Interviewer: The target is a Pseudomonadota protein containing a PHA accumulator regulator DNA-binding N-terminal domain, and the binder is an antibody Fv.

Target: MSSKKSPPIRHLRRYGGCRLYDPESKVYLSASDLEHLIRQGVRISVREVETGQDVTHEVIPPSPH

Starting design: VH: EVQLVQSGAEVKKPGESLKISCKGSGYTSDDYLLGWVRQMPGKGLEWMGIIDSEVSYTRYSPSFQGQVTISADKSITTAYLQWSSLKASDTAMYYCARRDLSSDRGYEYWGQGTLVTVSS VL: DIVMTQTPLSSPVTLGQPASISCRSSQSLLYSDGNNYLSWLQQRPGQPPRLLIYKASNRASGVPDRFSGSGAGTDFTLKISRVEAEDVGVYYCMQNNKVPYTFGGGTKVEIK

Here is the predicted structure of the unmutated complex.
């Protein structure tokens, strides 16, 4: 285990504006899977594949209180 | 070092099929897109489409949808552009380009080009 | 489709002097992530395109610091602070904010 002070960012791909893919685990993520990662405190970054846009804010909306 | 090596120049007649290739080497990541760009003689650049070979996802420019097929063989790191029936207007230089999705830097690597000449 | 308009079409420049190339898009290239999805490419005579600038202002790897990009929204500029002989070629802007990606018509830079 490295001496990292925070978990690395999990980089996901989005295809066609809707399907999320995790290239690290090589599976598509359901909404439930994504919620699980977020609840575990995993930092997520999502990129729209066809444009390269960072779409994280569309997939993981800001935390309401 | 990342390199893209394209197949050699082609001289064809109208109606013939053709498949040209773009072979990658020196990749440090499987996380990339491969795009195809056309440059007609003396003209500018035109985007044709992209492929993400990880999941075989393709997206075409509307101008090229149904006109060409973009495909890939991930096992040999090679992307393809193919025509079922060439036209004289397909005479052009064709470039492949790689965009590394993990580095967030756009289409950083380009192949040397494949000249396709279609004439009777 | 987003139309990309480059000016000038030709830019003859004295060696060692600056060059400036303008690119205007028919729609904003600013995405809600805060980035402008605009690239600049260089094509030297007889060579493939080469990425110079991505996301409006970031230099690609190995690109000399005499190249700089600026602008936002619909209006972008590529500057070469001191043109060298190796900078001769055609320069293109390209947007990838919306499919299909589109290019400007190109600007030929040449030494006069």

Where do they meet?

Designer: The heavy chain, HC, faces target R13, Y15, Y21, K26, R47, V49 and E50. The light chain, LC, follows the target's loop from E50 to V55 and reaches H57 and E58 in a helix. Numbering is sequential along each chain, with no antibody scheme. All structures and outcomes here come from computation rather than an assay.

Interviewer: What do LC V99I and LC Y101E do to complex formation?

Designer: It is predicted to be about unchanged. Isoleucine rests against target E50 as valine does. Glutamate gives up the tyrosine's packing and its hydrogen bond to the E50 backbone, but new HC bonds to target G16 and R47 may compensate. The starting design remains the running best.

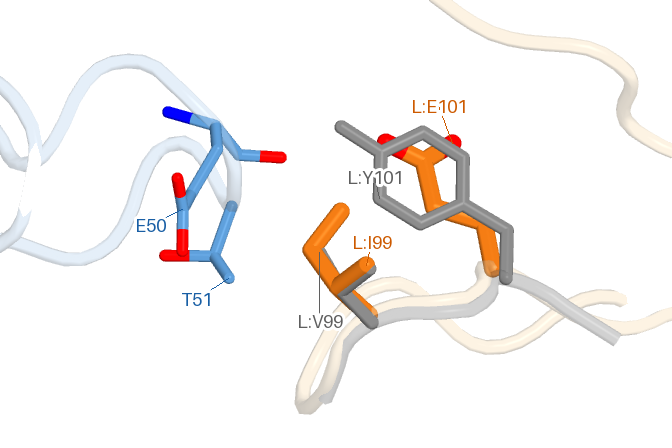
LC V99I and LC Y101E near target E50 and T51, with old side chains gray, new ones orange and target residues blue. Throughout, dashed lines are the polar contacts of just the one model drawn; the text counts only contacts that most of the models share.

Interviewer: Does HC I50K leave binding intact?

Designer: No, it impairs predicted binding. The isoleucine lies against target E50. Lysine might seem a natural partner for that glutamate, but the mutant has no reliable pose. Perhaps a branched, nonpolar side chain fits this space better than a charged one.

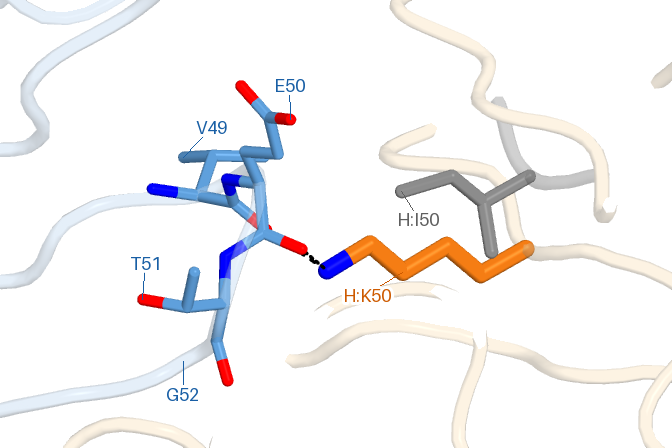
HC I50K beside target V49, E50, T51 and G52.

Interviewer: Would I regret ordering HC V55I with LC Y31L?

Designer: Probably; predicted binding gets far worse. HC V55 nestles against target Y15 and Y21, while LC Y31 covers target Q53 and V55 and hydrogen-bonds to E58. The mutant cannot be placed with confidence, so crowding at the first position and ring loss at the second are both just possibilities.

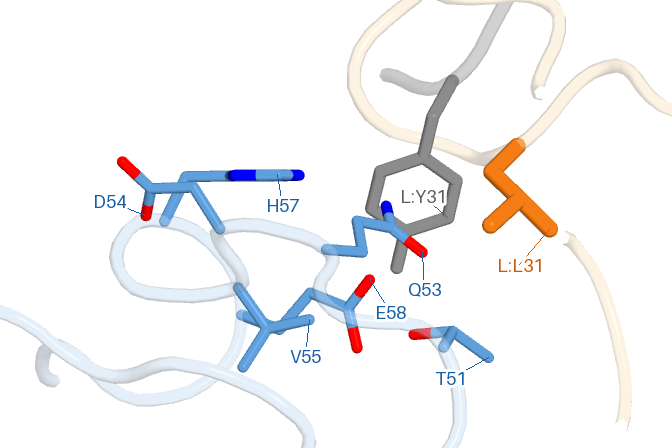
LC Y31L near target Q53, V55, H57 and E58.

Interviewer: Predict complex formation with HC D30E, HC R99S and LC Y31L.

Designer: It is predicted to be disfavoured. HC D30 only grazes target R13 and K26, and HC R99 skims the target loop around T51. No dependable structure emerges. Both mutants carrying LC Y31L lose ground, suggesting the ring matters, though neither isolates it.

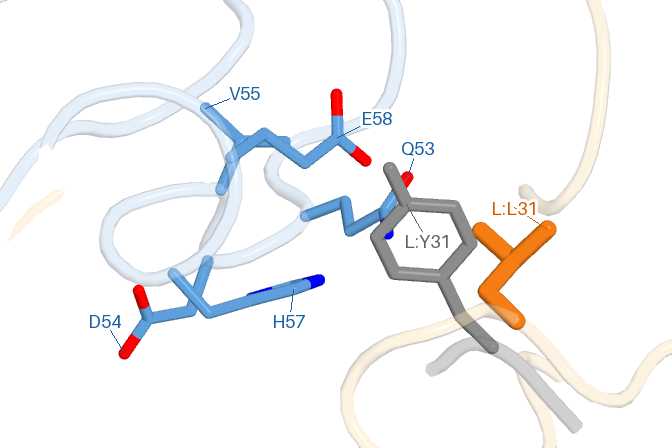
LC Y31L with target Q53, D54, V55, H57 and E58.

Interviewer: Does binding survive HC R99K with LC Y37W?

Designer: Yes, essentially untouched in the prediction. The lysine gains a hydrogen bond to the backbone of target T51. Tryptophan stays against target Q53 but lacks the tyrosine's bonds to the G52 and D54 backbone. Gains and losses may cancel, and neither substitution is kept.

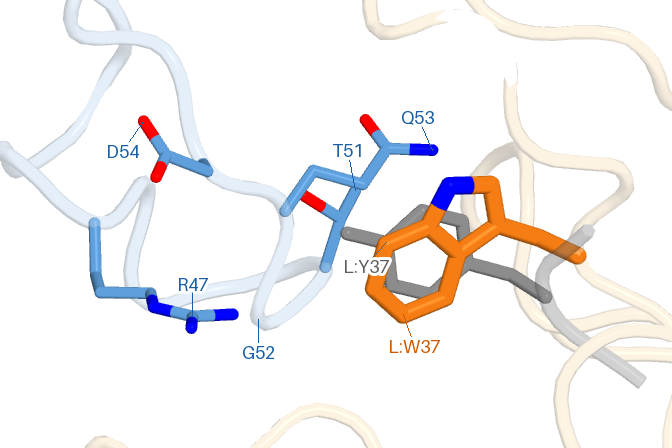
LC Y37W near target G52, Q53 and D54.

Interviewer: Is HC D31W with HC D52F and HC Y57W an order I'd regret?

Designer: Probably; modelled binding is far worse. Both aspartates form salt bridges with target R13, and HC Y57 lies against target Y15 while hydrogen-bonding to E50. The new geometry is uncertain, but the aromatics cannot replace those charges, and their bulk may add to the cost.

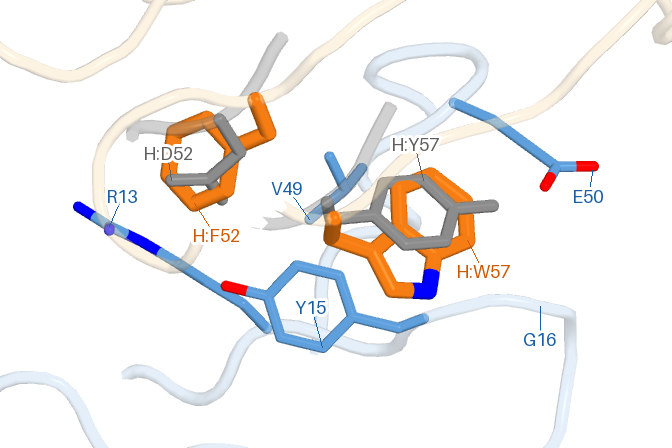
HC Y57W and HC D52F around target R13, Y15 and E50.

Interviewer: How does complex formation respond to HC R59F, LC D33V and LC N97S?

Designer: It is predicted to be about the same. Phenylalanine keeps the packing against target E50 without the salt bridge. Valine trades contact with target D54 for H57. Serine preserves the bond from its backbone to target Q53, though the side-chain bond goes. The lost polar contacts seem dispensable, or offset by new bonds elsewhere. Nothing carries forward.

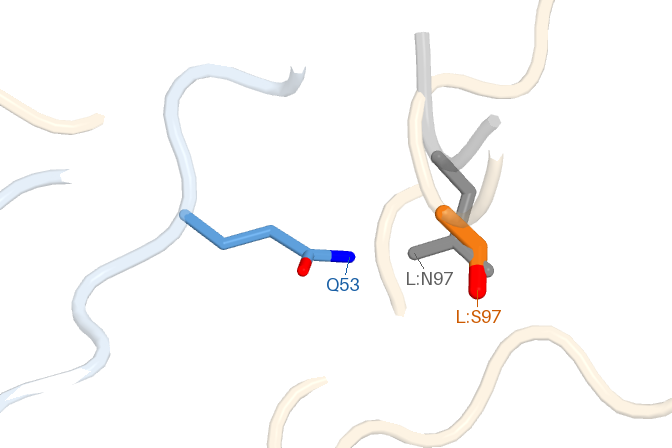
LC N97S beside target Q53.

Interviewer: Do HC D31Q, HC Y57N and LC N96D leave binding intact?

Designer: No, they are expected to impair it severely. They remove a charge facing target R13 and a ring against Y15, and put an acid where asparagine bonds to the backbone of target T51. Without a trustworthy pose, I can't divide the blame.

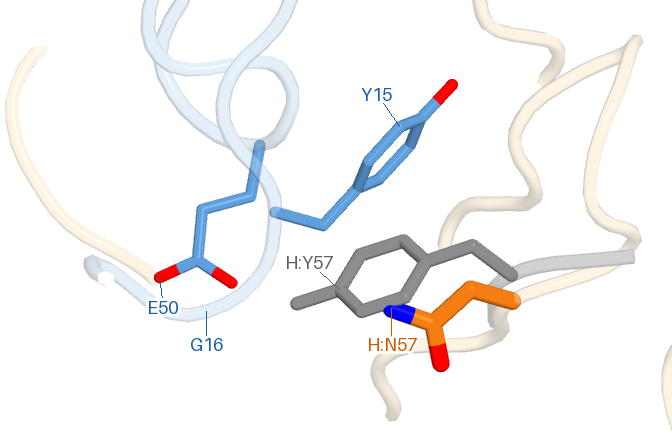
HC Y57N laid onto the earlier design's pose, near target Y15, G16 and E50.

Interviewer: Would I regret HC D52K alone?

Designer: Probably; predicted binding falls sharply. This aspartate pairs with target R13 and both touches and hydrogen-bonds to Y15. The mutant's arrangement is unresolved, but a longer, positive side chain beside arginine plausibly turns attraction into repulsion. Here the loss belongs to a single substitution.

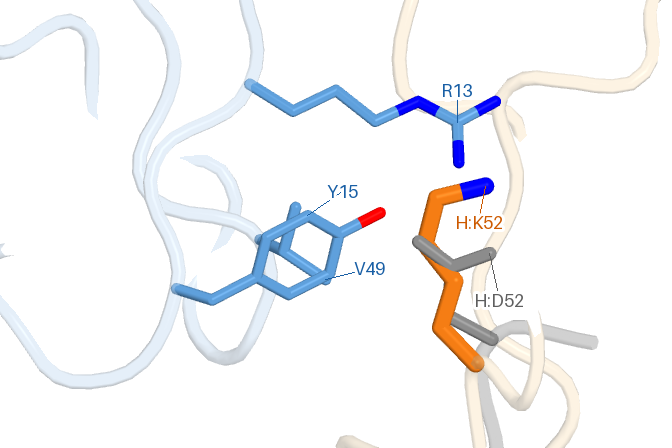
HC D52K overlaid on the earlier design's pose, with target R13, Y15 and V49.

Interviewer: What is the forecast for the complex with HC E54M and HC V55Y?

Designer: Its formation is predicted to be strongly disfavoured. The glutamate has a salt bridge to target K26 and a hydrogen bond to Y21, which methionine is ill suited to replace. Tyrosine may also overfill the valine's place against target Y15 and Y21. Both are inferences, since no convincing pose results.

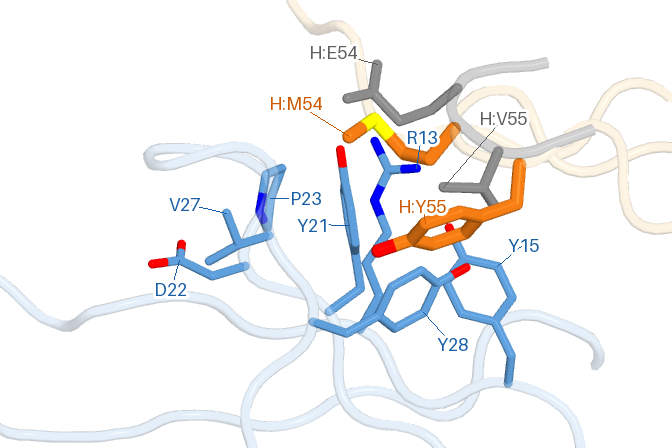
HC V55Y and HC E54M laid onto the earlier design's pose, near target R13, Y15 and Y21.

Interviewer: Does binding hold with HC D31G, HC L101I and LC D33S?

Designer: Yes, predicted binding hardly moves. Glycine drops the salt bridge to target R13, but HC E54 picks one up. Isoleucine keeps touching target R13 and adds V49, with its backbone bonding to R47. Serine only brushes target D54. The acids around R13 may partly cover for each other. The running best is unchanged.

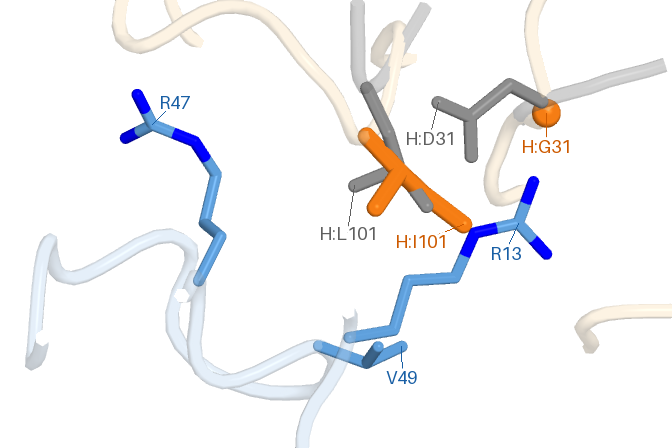
HC L101I and HC D31G near target R13, R47 and V49.

Interviewer: Would I regret ordering HC Y57F, HC S103T and LC Y31F together?

Designer: Probably; computed binding gets worse. The phenylalanines lack the hydroxyls available for hydrogen bonds from HC Y57 to target E50 and from LC Y31 to target E58. HC S103 has no consistent target contact. The mutant's placement is too uncertain to show which change matters.

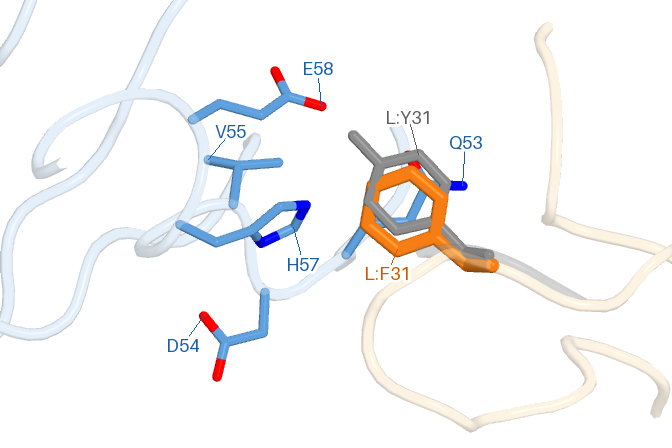
LC Y31F beside target Q53, V55, H57 and E58.

Interviewer: Predict the effect of HC D31Y and LC D33K on complex formation.

Designer: They are predicted to leave it essentially unaffected. Tyrosine exchanges the salt bridge for packing against target R13 and R47, as aromatic rings often do with arginine. Lysine loses contact with target D54. Both binder positions look tolerant, and the starting design is still the running best.

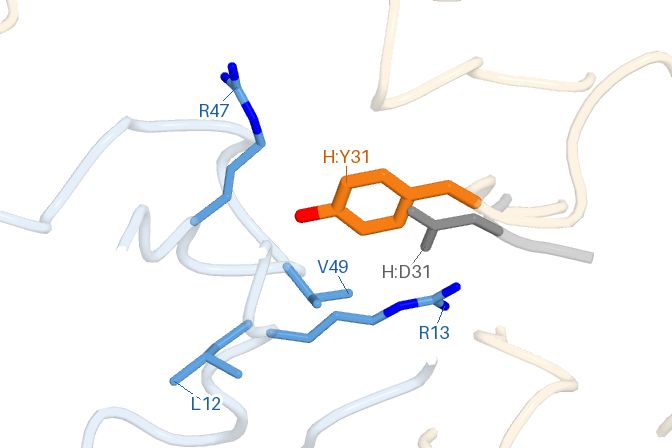
HC D31Y near target R13, R47 and V49.

Interviewer: Do LC V99N and LC Y101L leave binding intact?

Designer: Yes, and they improve predicted binding, making this the running best. Asparagine adds a hydrogen bond to target E50 while staying against it. Leucine gives up the tyrosine's E50 contacts and finds no steady partner. Elsewhere, LC Y31 reaches target H57, while HC E54 lets go of target Y21. These mixed changes don't establish which substitution helps.

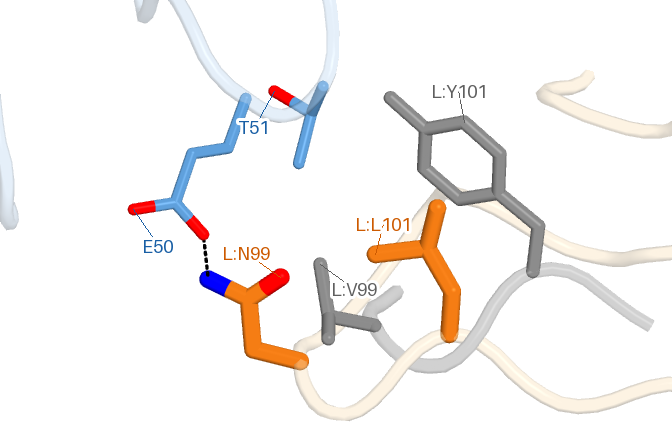
LC V99N and LC Y101L beside target E50 and T51.

Interviewer: On that background, would I regret HC L33W, HC D52Y and LC Y31W?

Designer: Probably; binding is predicted to be far worse. Larger aromatics replace the leucine on target V49, the aspartate bonded to Y15 and the tyrosine over Q53, V55 and H57. Crowding is plausible, though there is no reliable structure to confirm it.

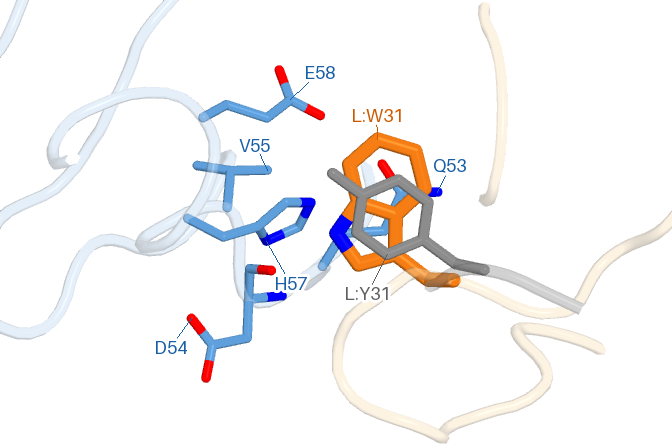
LC Y31W overlaid on the earlier design's pose, near target Q53, V55, H57 and E58.

Interviewer: What happens to complex formation with HC S56G, LC Y31F and the reversion LC N99V?

Designer: It is predicted to be favoured, and this becomes the running best, retaining LC Y101L. Phenylalanine still covers target Q53, V55 and H57 without bonding to E58, and valine meets target E50 without the asparagine's bond. Neither bond appears essential. Glycine makes no stable target contact, but may let its loop adjust: nearby HC E54 regains target Y21 and forms a salt bridge with R13. LC Y31F also appears in an earlier losing mutant, so its company seems to matter.

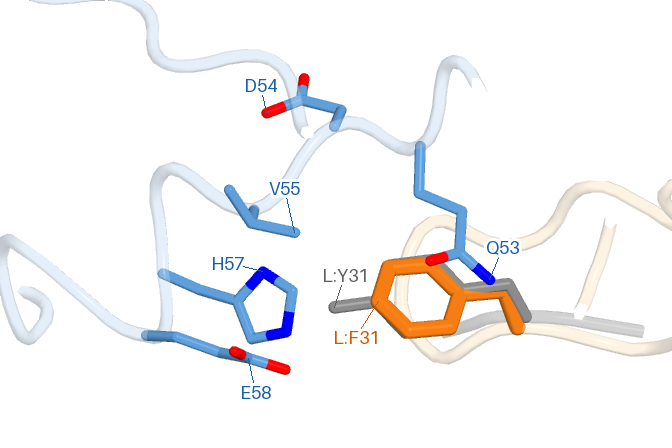
LC Y31F with target Q53, D54, V55, H57 and E58.

Interviewer: Does HC L33I leave binding intact?

Designer: Yes, and modelled binding improves, so it joins the running best. Both side chains sit against target V49, and LC D33 loses its contacts with target D54. That doesn't explain the gain, although isoleucine's branching may fit the valine better.

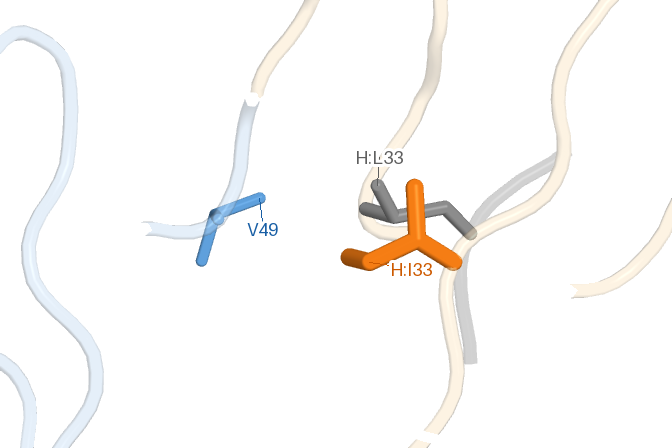
HC L33I beside target V49.

Interviewer: Is HC I33L with HC D52H and LC N97L something I'd regret ordering?

Designer: Probably; predicted binding is much worse. Histidine touches target V49 but loses the aspartate's hold on R13 and Y15, and HC E54 loses its R13 salt bridge too. LC L97 keeps only the bond from its backbone to target Q53, while HC I33L undoes the preceding gain. I suspect disruption around target R13, though all three substitutions could contribute.

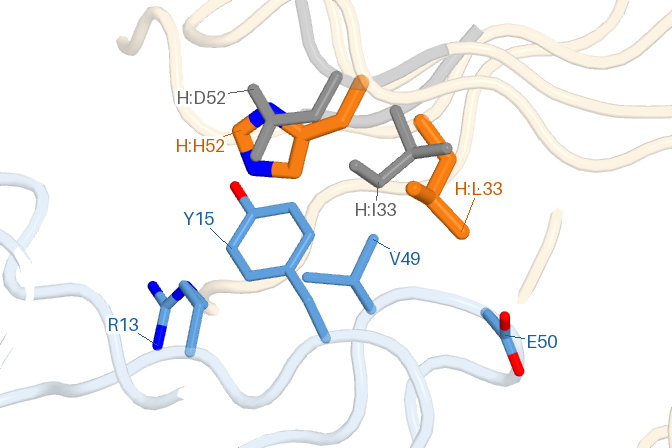
HC D52H and HC I33L near target R13, Y15, V49 and E50.

Interviewer: Which design is best overall?

Designer: The one carrying HC L33I, HC S56G, LC Y31F and LC Y101L. Its predicted binding is far better than the start's, with a confidently modelled interface.

Final design: VH: EVQLVQSGAEVKKPGESLKISCKGSGYTSDDYILGWVRQMPGKGLEWMGIIDSEVGYTRYSPSFQGQVTISADKSITTAYLQWSSLKASDTAMYYCARRDLSSDRGYEYWGQGTLVTVSS VL: DIVMTQTPLSSPVTLGQPASISCRSSQSLLFSDGNNYLSWLQQRPGQPPRLLIYKASNRASGVPDRFSGSGAGTDFTLKISRVEAEDVGVYYCMQNNKVPLTFGGGTKVEIK

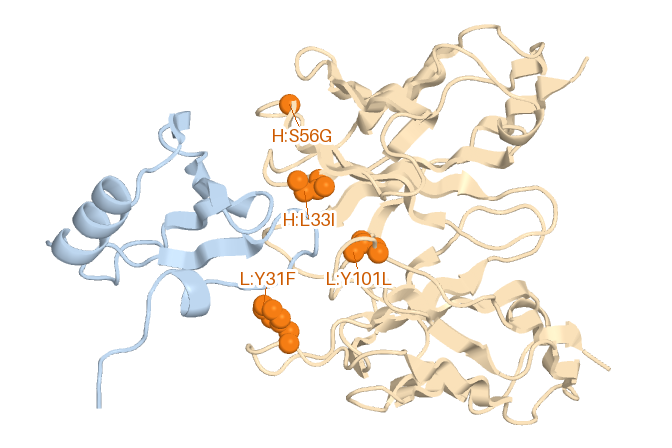
The whole final complex, with the target pale blue, the binder pale orange and side chains that differ from the start as orange spheres.

Interviewer: What does this target want from a binder?

Designer: The predictions favour acids facing target R13 and K26. HC D52 has the strongest case, since every mutant replacing it fares far worse, although only lysine is tested alone. Beside it, they favour keeping HC E54, a compact HC V55 against target Y15 and Y21, and HC Y57 spanning target Y15 and E50, on evidence from combined substitutions.

They also favour isoleucine at HC 33 and HC 50, against target V49 and E50, and phenylalanine or tyrosine at LC 31, over target Q53, V55 and H57. HC G56 and LC L101 accompany gains without steady contacts of their own, while HC 31 and LC 33 accept varied chemistry.

They argue against lysine at HC 50 or HC 52, against combinations that put leucine at LC 31, and against loading the interface with several larger aromatics at once.